# Mutational analysis of an antibody Fv against a viral tail protein

The target is a tail protein from a viral metagenome.

Target sequence: MVDALLKPIQKARIHNIAVSSGADFLATDLSPSKPPTLFRVMISVDTATRFSAYLIFNGADVVISHFNQGIDLVANCLYIFDILVGSLDTINFIVDDDVTINDFTVQEITAGTQ

Starting Fv, with each chain numbered sequentially: VH: DVQLQESGPGLVKPSQSLSLTCSVTGYSITNENYQNWIRQFPGNKLEWMGYIIRSGRTVYNPSLKNRVSITRDTSKNQFFLKLNSVTAEDTARYYCTRQKRDIFYWGQGTLVTVSA VL: DIVMTQSQKFMSTSVGDRVSITCKASQNIGGFVAWYQQKPGQSPKLLIYSASTRFTGVPDRFTGSGSGTDFTLTINNMKSEDLADYFCQQDYNVPFTFGAGTKLELK

Computed backbone of the complex, before any changes:
Amino acid sequence: MVDALLKPIQKARIHNIAVSSGADFLATDLSPSKPPTLFRVMISVDTATRFSAYLIFNGADVVISHFNQGIDLVANCLYIFDILVGSLDTINFIVDDDVTINDFTVQEITAGTQ
Amino acid sequence: DVQLQESGPGLVKPSQSLSLTCSVTGYSITNENYQNWIRQFPGNKLEWMGYIIRSGRTVYNPSLKNRVSITRDTSKNQFFLKLNSVTAEDTARYYCTRQKRDIFYWGQGTLVTVSA
Amino acid sequence: DIVMTQSQKFMSTSVGDRVSITCKASQNIGGFVAWYQQKPGQSPKLLIYSASTRFTGVPDRFTGSGSGTDFTLTINNMKSEDLADYFCQQDYNVPFTFGAGTKLELK
């Protein structure tokens, strides 16, 4: 019953891929299907690093948001973060060190759709 | 040896655009996370203007009200500041910086005076 | 914007003294504070980053402390070459912001 109220839509996945410091995680920035929407981000990295999102608001204004209050992720720990992405917004992700992404997923959480 | 050197006109007329170049040696601007512009006003107040990161994305200080543009030429290992519609209040020493996480490496700075 | 407040604009000191310069953030910024020294005609020189980590080549008489909102730069055994302006800076979030500075002067 509860599962029928929330329908996660997988928007991205990265598994066992090395990424360079400051490189975008995704070739194409993510947009919400039905803005505003909650994006649930899950990540684990092999080396401690600062994890951040780029938010492009209203098609123009770029802001960086540091996950985990700017504290480095602990290596090989799974983290889950939620971030709101508005109707004209897009999002992408970076880290501040060369790491292997053990796993990374983004799910869009929307109400009442199948 | 890493060096950042600012260059550009030292005098700009009001209502025109200020354009500066940061020439970088000793590292590649495509290998660093952040290239910043920071200015220091008479009276020593410091203001971060914005940065461009490795991917080419830019983030600007909202206080500049979209007057600012940061670009780069990776083949020349240079990045640039453009500030539109300048007034006397934009008179400052302009620094380019290399930023690696929490560490900022500063250029020498160049004085730009906005005067009729 | 995160406001960084250095409440004392000037501090009088003597060679050999222990000097403490304070900086207060308008919100919790963890340990994302840097301290700079600036002498006339020079660019700012990084002393401390991440609240307490001394930058390469900086004498160990410079120490940084604090977390959250209250940060301190301490100079032990003050030397005449330490007479300068000192600025705190937050790099927790954009726009990065600086304190107004504290100038050390001889008594």

All structures and effects on binding are computed predictions, not measurements.

## Light-chain Val94→Ile

Val94→Ile in CDR-L3 leaves predicted binding about level with the starting design. Valine rests against target Ile64, whereas isoleucine finds no stable partner. Heavy-chain Tyr51 takes up the contact with target Ile64, which may offset the loss. The starting design remains the running best.

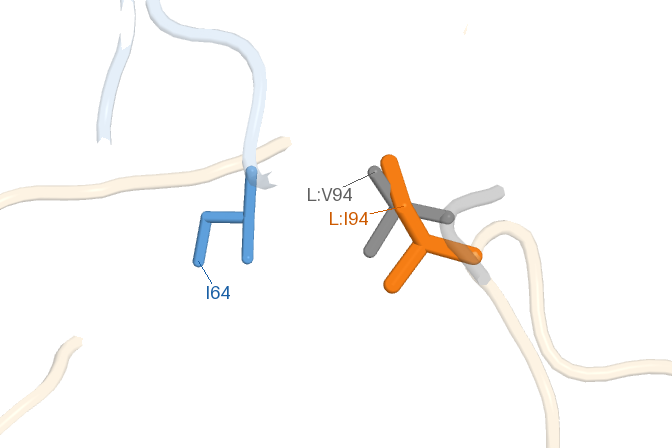
Light-chain Val94→Ile beside target Ile64, with the old side chain gray, the new one orange and target residues blue. These views use one predicted model apiece and draw its polar contacts as dashes; the text counts only contacts that most of the models share.

## Heavy-chain Tyr34→His

Computed binding goes down sharply with Tyr34→His in CDR-H1. The tyrosine only grazes target Tyr54, Ile64, Ile94 and Asp96, yet the variant cannot be placed reliably on the target. A smaller, more polar ring may suit this largely hydrophobic patch poorly, though such light contacts hardly explain the size of the loss.

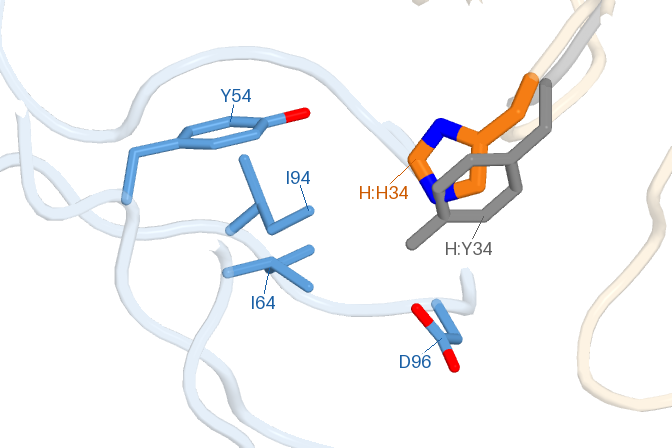
Heavy-chain Tyr34→His with target Tyr54, Ile64, Ile94 and Asp96.

## Heavy-chain Arg101→Ile

Arg101→Ile in CDR-H3 makes predicted binding much weaker. The arginine forms salt bridges with Asp72 and Asp97 in the target's loops and lies against Asp96. Isoleucine offers this acidic cluster neither charge nor side-chain hydrogen bonds, a likely reason that no dependable complex emerges.

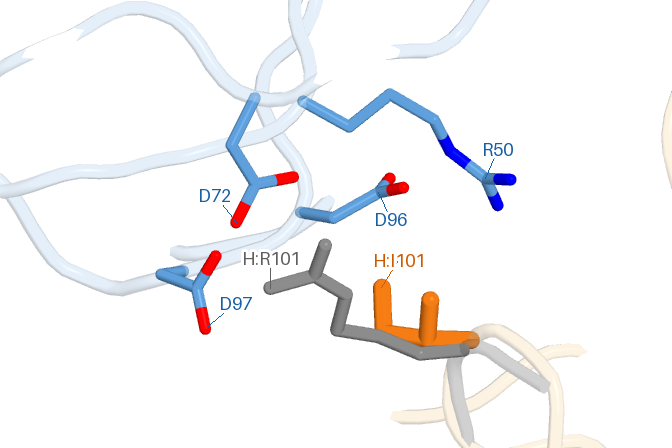
Heavy-chain Arg101→Ile, laid onto the earlier design's pose, with target Arg50, Asp72, Asp96 and Asp97.

## Heavy-chain Arg57→Asp

With Arg57→Asp in CDR-H2, computed binding goes down steeply. Arginine pairs with target Asp24 and Asp29 and leans on target Tyr54. The variant's placement is uncertain, but the reversed charge probably turns attraction into repulsion.

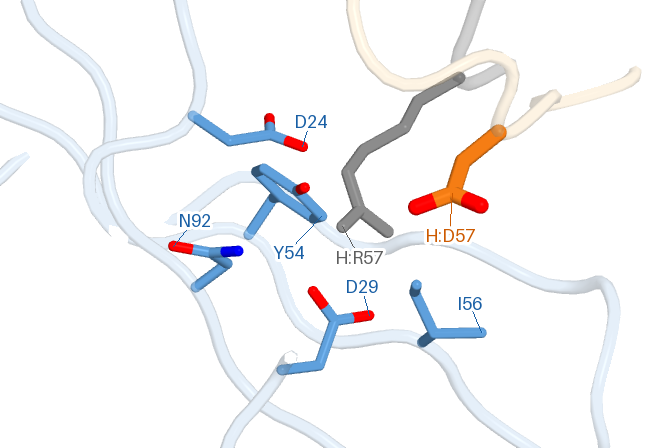
Heavy-chain Arg57→Asp with target Asp24, Asp29 and Tyr54.

## Heavy-chain Ser55→Tyr

Predicted binding is far weaker after Ser55→Tyr in CDR-H2. Serine sits just within reach of Gly22 and Asp24 on a target loop, while the variant has no well-defined binding position. There may be too little room beside this loop for an aromatic ring.

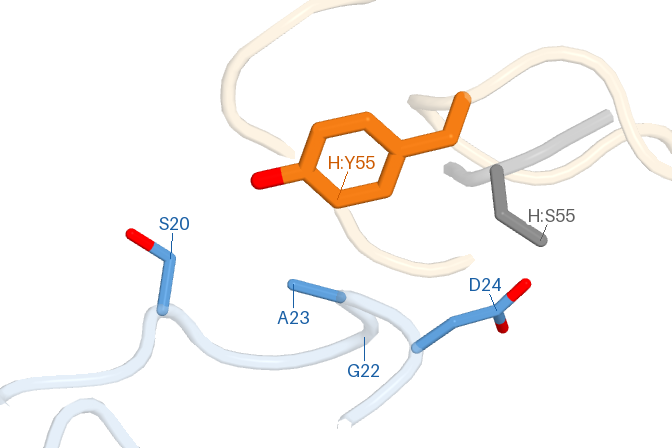
Heavy-chain Ser55→Tyr with target Ser20, Gly22, Ala23 and Asp24.

## Light-chain Phe32→Trp and Val94→Arg

Together, Phe32→Trp in CDR-L1 and Val94→Arg in CDR-L3 make predicted binding weaker. The phenylalanine contacts target Gly70 and the valine target Ile64, but the variant's pose is too uncertain to assign new contacts. Either the larger ring or a charge beside a hydrophobic strand could be responsible.

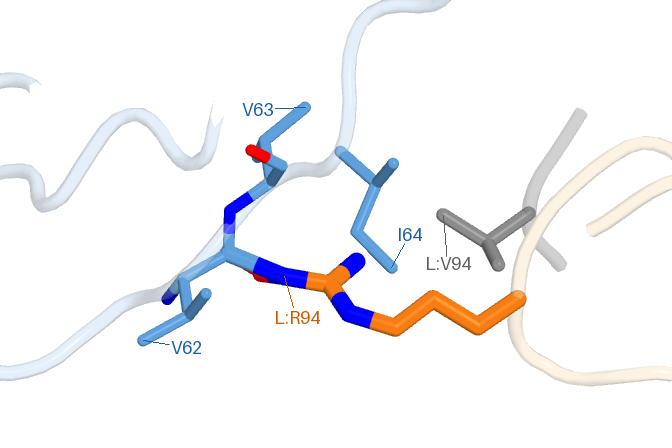
Light-chain Val94→Arg with target Val62, Val63 and Ile64.

## Light-chain Tyr92→His

Computed binding is essentially unchanged by Tyr92→His in CDR-L3. Both rings brush target His66 and Gln69. Heavy-chain Arg101 gains a salt bridge to target Asp96 without evident net benefit, and the mutation is not kept.

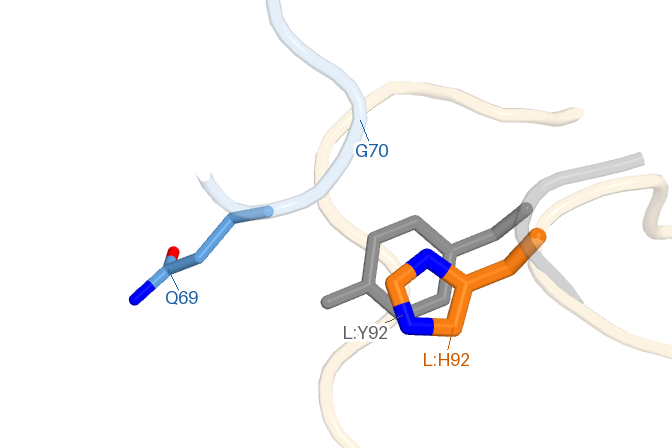
Light-chain Tyr92→His with target Gln69 and Gly70.

## Heavy-chain Glu32→Met and Val59→Met

When Glu32→Met in CDR-H1 is combined with Val59→Met in CDR-H2, computed binding goes up. Glu32 has no lasting contact, and its replacement only skims target Ser21. Position 59 shifts along the target's strands, from Tyr54 and Val62 to Val62 and Val63. The gain could reflect this repacking or the removal of a negative charge near an acidic surface, and neither mutation can be credited alone. Both enter the running best.

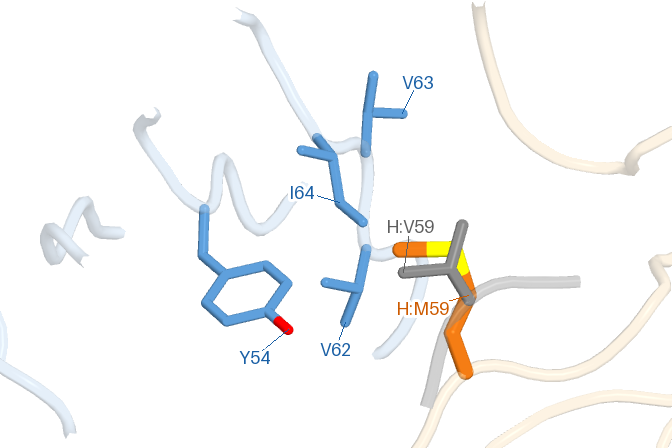
Heavy-chain Val59→Met with target Tyr54, Val62, Val63 and Ile64.

## Heavy-chain Asp102→Glu

Asp102→Glu in CDR-H3 gives weaker predicted binding than the new running best. Both acids form a salt bridge with target Arg50, so the contacts do not explain the difference. The longer side chain may fit the same space less comfortably.

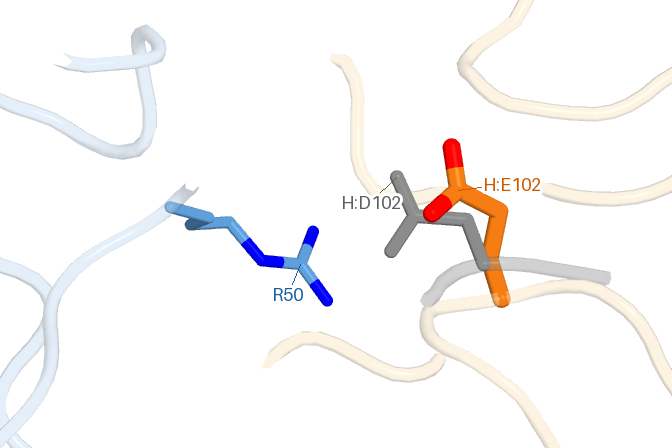
Heavy-chain Asp102→Glu with target Arg50.

## Heavy-chain Arg101→Lys

Arg101→Lys in CDR-H3 sends computed binding far down. Lysine keeps the positive charge, yet the arginine's bridges to target Asp72 and Asp97 give way to an ill-defined complex. Charge alone thus seems insufficient, and the broad guanidinium group may be needed to span these aspartates.

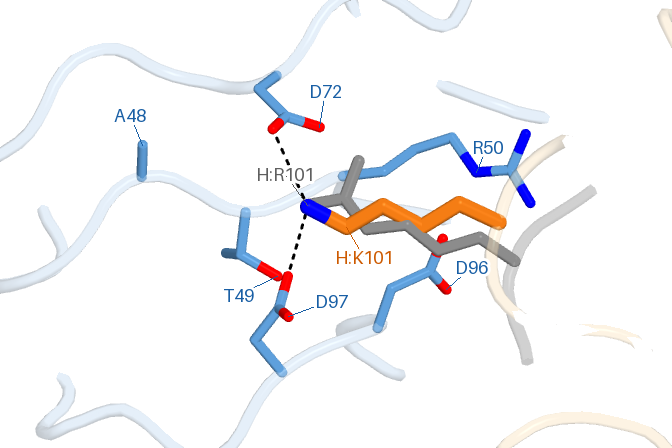
Heavy-chain Arg101→Lys with target Arg50, Asp72, Asp96 and Asp97.

## Heavy-chain Ile53→Ser

Predicted binding is stronger with Ile53→Ser in CDR-H2. Isoleucine's packing against target Tyr54 is lost, and serine makes only glancing contact with target Gly22. New interactions appear elsewhere in the heavy chain: Tyr34 hydrogen-bonds to target Tyr54, Arg54 forms a salt bridge with target Asp98, and Ser55 hydrogen-bonds to the backbone of target Asp24. The smaller residue plausibly lets its neighbors settle closer to the target. This variant becomes the running best.

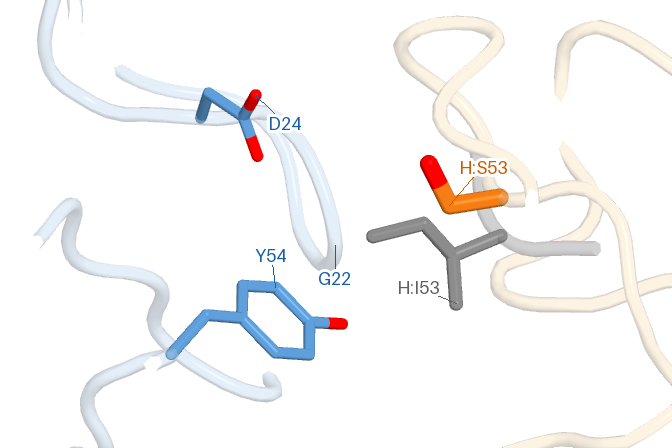
Heavy-chain Ile53→Ser with target Gly22, Asp24 and Tyr54.

## Heavy-chain Met59→Ile

Computed binding goes up with Met59→Ile in CDR-H2. In the running best, methionine lies against target Tyr54 and Val62, and isoleucine keeps the same partners. Heavy-chain Arg54 adds contact with target Ala23. A branched, less flexible side chain may fit this hydrophobic patch more snugly. Isoleucine is carried forward.

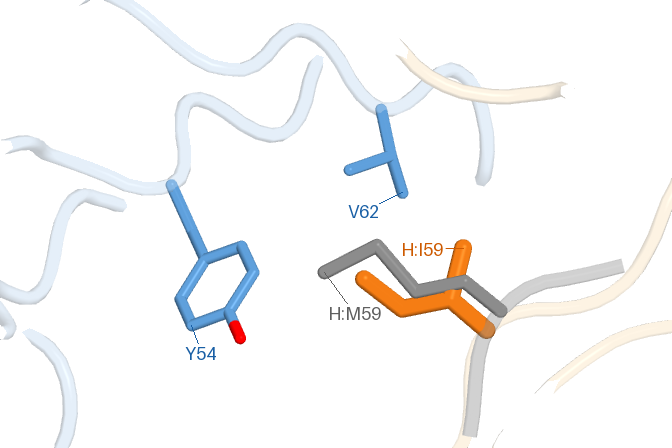
Heavy-chain Met59→Ile with target Tyr54 and Val62.

## Light-chain Phe32→Leu and Tyr92→Phe

Pairing Phe32→Leu in CDR-L1 with Tyr92→Phe in CDR-L3 makes predicted binding much weaker. Phe32 now covers target Arg50, His66 and Gly70, of which leucine retains only His66. At position 92, either ring rests on target His66, and the binder's backbone hydrogen-bonds to that residue. The lost contacts point toward position 32, but a cost from removing the tyrosine hydroxyl cannot be excluded.

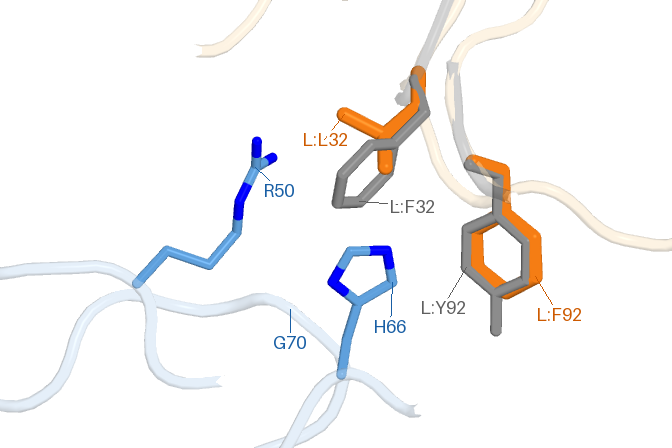
Light-chain Phe32→Leu and Tyr92→Phe with target Arg50, His66 and Gly70.

## Light-chain Asn93→Met

After Asn93→Met in CDR-L3, computed binding goes down sharply. Asparagine lies along target Val63 and Ile64 and hydrogen-bonds to the Ile64 backbone, whereas methionine merely grazes Val63. Light-chain Tyr92 also loses its packing against target His66, and a new hydrogen bond from heavy-chain Ser55 to target Asp24 does not compensate. The short amide probably anchors CDR-L3 to the target strand.

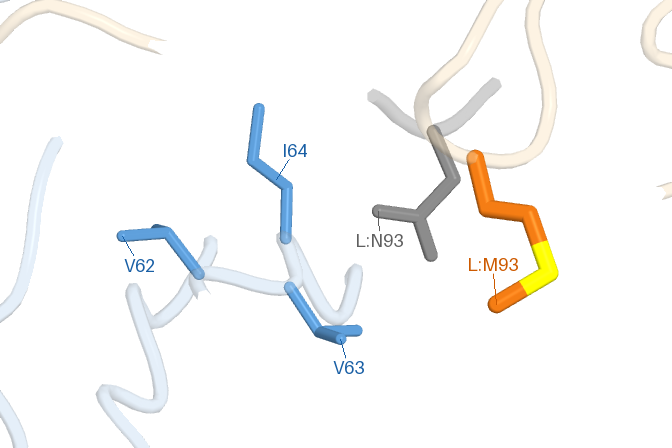
Light-chain Asn93→Met with target Val62, Val63 and Ile64.

## Heavy-chain Arg101→Tyr

Arg101→Tyr in CDR-H3 leaves predicted binding far weaker. Despite lying close to the like charge of target Arg50, the arginine packs against that residue and Asp96 while bridging Asp72 and Asp97. Tyrosine, like isoleucine and lysine, yields no reliable complex, suggesting that the site needs both the charge and the shape of arginine.

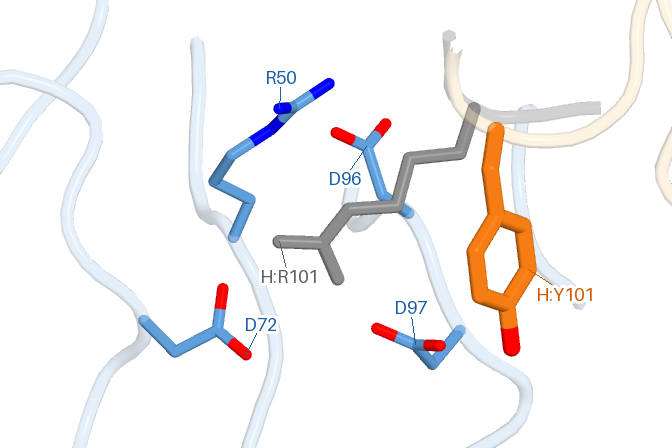
Heavy-chain Arg101→Tyr, laid onto the earlier design's pose, with target Arg50, Asp72, Asp96 and Asp97.

## Heavy-chain Arg54→Asn

Computed binding holds roughly steady with Arg54→Asn in CDR-H2. Asparagine gives up the salt bridge to target Asp98 and the contact with Ser20, but keeps the hydrogen bond to the Ser21 backbone and the packing against Ala23. Heavy-chain Tyr51 and Ser55 gain contacts with target Tyr54 and Ala23, respectively, which may make up the difference. The running best keeps arginine.

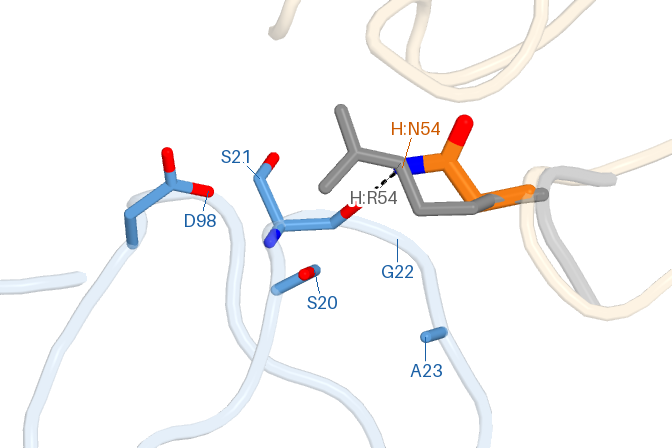
Heavy-chain Arg54→Asn with target Ser20, Ser21, Ala23 and Asp98.

## Light-chain Tyr92→Arg

Predicted binding becomes much weaker with Tyr92→Arg in CDR-L3. Tyrosine engages target His66 through packing and a hydrogen bond from its own backbone, while the variant cannot be positioned with confidence. Since histidine is tolerated in the starting design, a ring may suit this site better than a long, charged side chain.

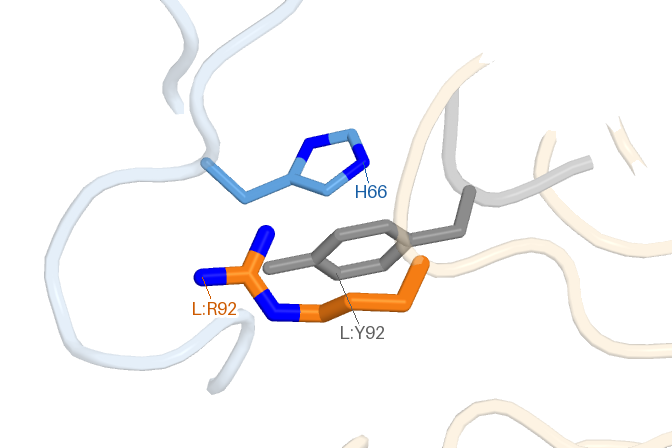
Light-chain Tyr92→Arg with target His66.

## Heavy-chain Arg57→Pro

Arg57→Pro in CDR-H2 brings computed binding down steeply, and the variant's placement is unresolved. Proline cannot reproduce the salt bridges to target Asp24 and Asp29, is unlikely to reach target Tyr54, and may distort the CDR. The similar result with aspartate suggests that losing the arginine's contacts is a shared cause.

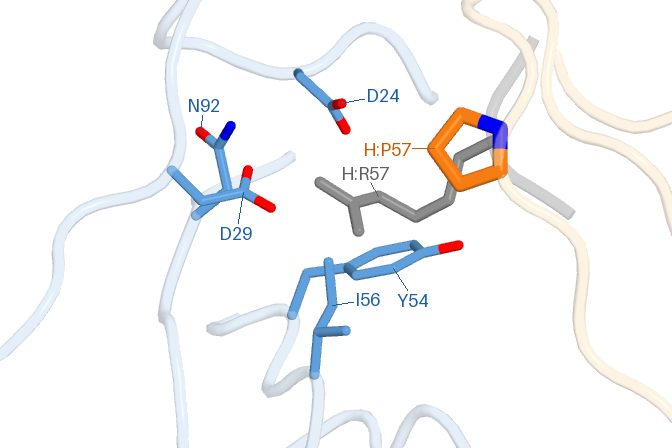
Heavy-chain Arg57→Pro with target Asp24, Asp29 and Tyr54.

## Heavy-chain Glu32→Met, Ile53→Ser and Val59→Ile combined

The best design overall carries heavy-chain Glu32→Met, Ile53→Ser and Val59→Ile, the last reached by way of methionine, with the light chain unchanged. Its predicted binding is much stronger than that of the starting design, and its interface is modelled with confidence.

Final sequence: VH: DVQLQESGPGLVKPSQSLSLTCSVTGYSITNMNYQNWIRQFPGNKLEWMGYISRSGRTIYNPSLKNRVSITRDTSKNQFFLKLNSVTAEDTARYYCTRQKRDIFYWGQGTLVTVSA VL: DIVMTQSQKFMSTSVGDRVSITCKASQNIGGFVAWYQQKPGQSPKLLIYSASTRFTGVPDRFTGSGSGTDFTLTINNMKSEDLADYFCQQDYNVPFTFGAGTKLELK

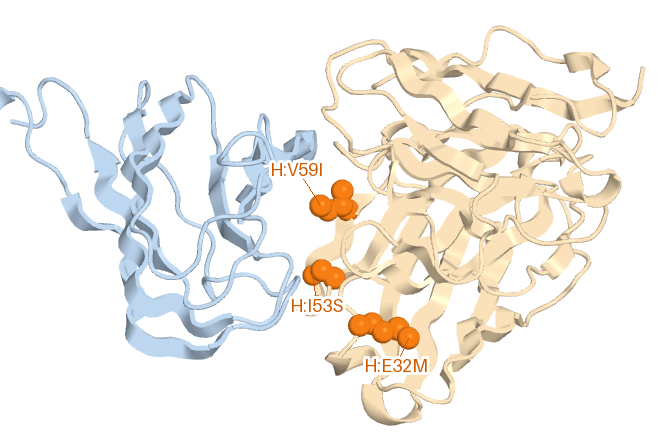
The whole final complex, with the target pale blue, the binder pale orange and side chains that differ from the start as orange spheres.

The predictions favor a binder that matches the charges on the target's loops. On the heavy chain, this means Arg57 for target Asp24 and Asp29, Arg101 for target Asp72 and Asp97, and the short acid Asp102 for target Arg50. Small residues at heavy-chain positions 53 and 55 appear to help CDR-H2 approach the target's Ser20–Asp24 loop. Heavy-chain Asn33 and Arg54 also hydrogen-bond to that loop, with asparagine serving about as well at 54. Against target Tyr54 and Val62, heavy-chain position 59 suits a hydrophobic residue, with isoleucine preferred to methionine. The separate contribution of heavy-chain Met32 is unknown.

On the light chain, the predictions favor Phe32 against target Arg50, His66 and Gly70, and a ring such as tyrosine at 92 beside target His66. They also favor Asn93 for its hydrogen bond to the target Ile64 backbone, and an aliphatic residue at 94.

The changes to avoid on the heavy chain are replacing Arg57 or Arg101 (the latter even with lysine), adding bulk at 55, lengthening Asp102 and exchanging Tyr34 for histidine. On the light chain, arginine at 92 and methionine at 93 each make predicted binding much weaker.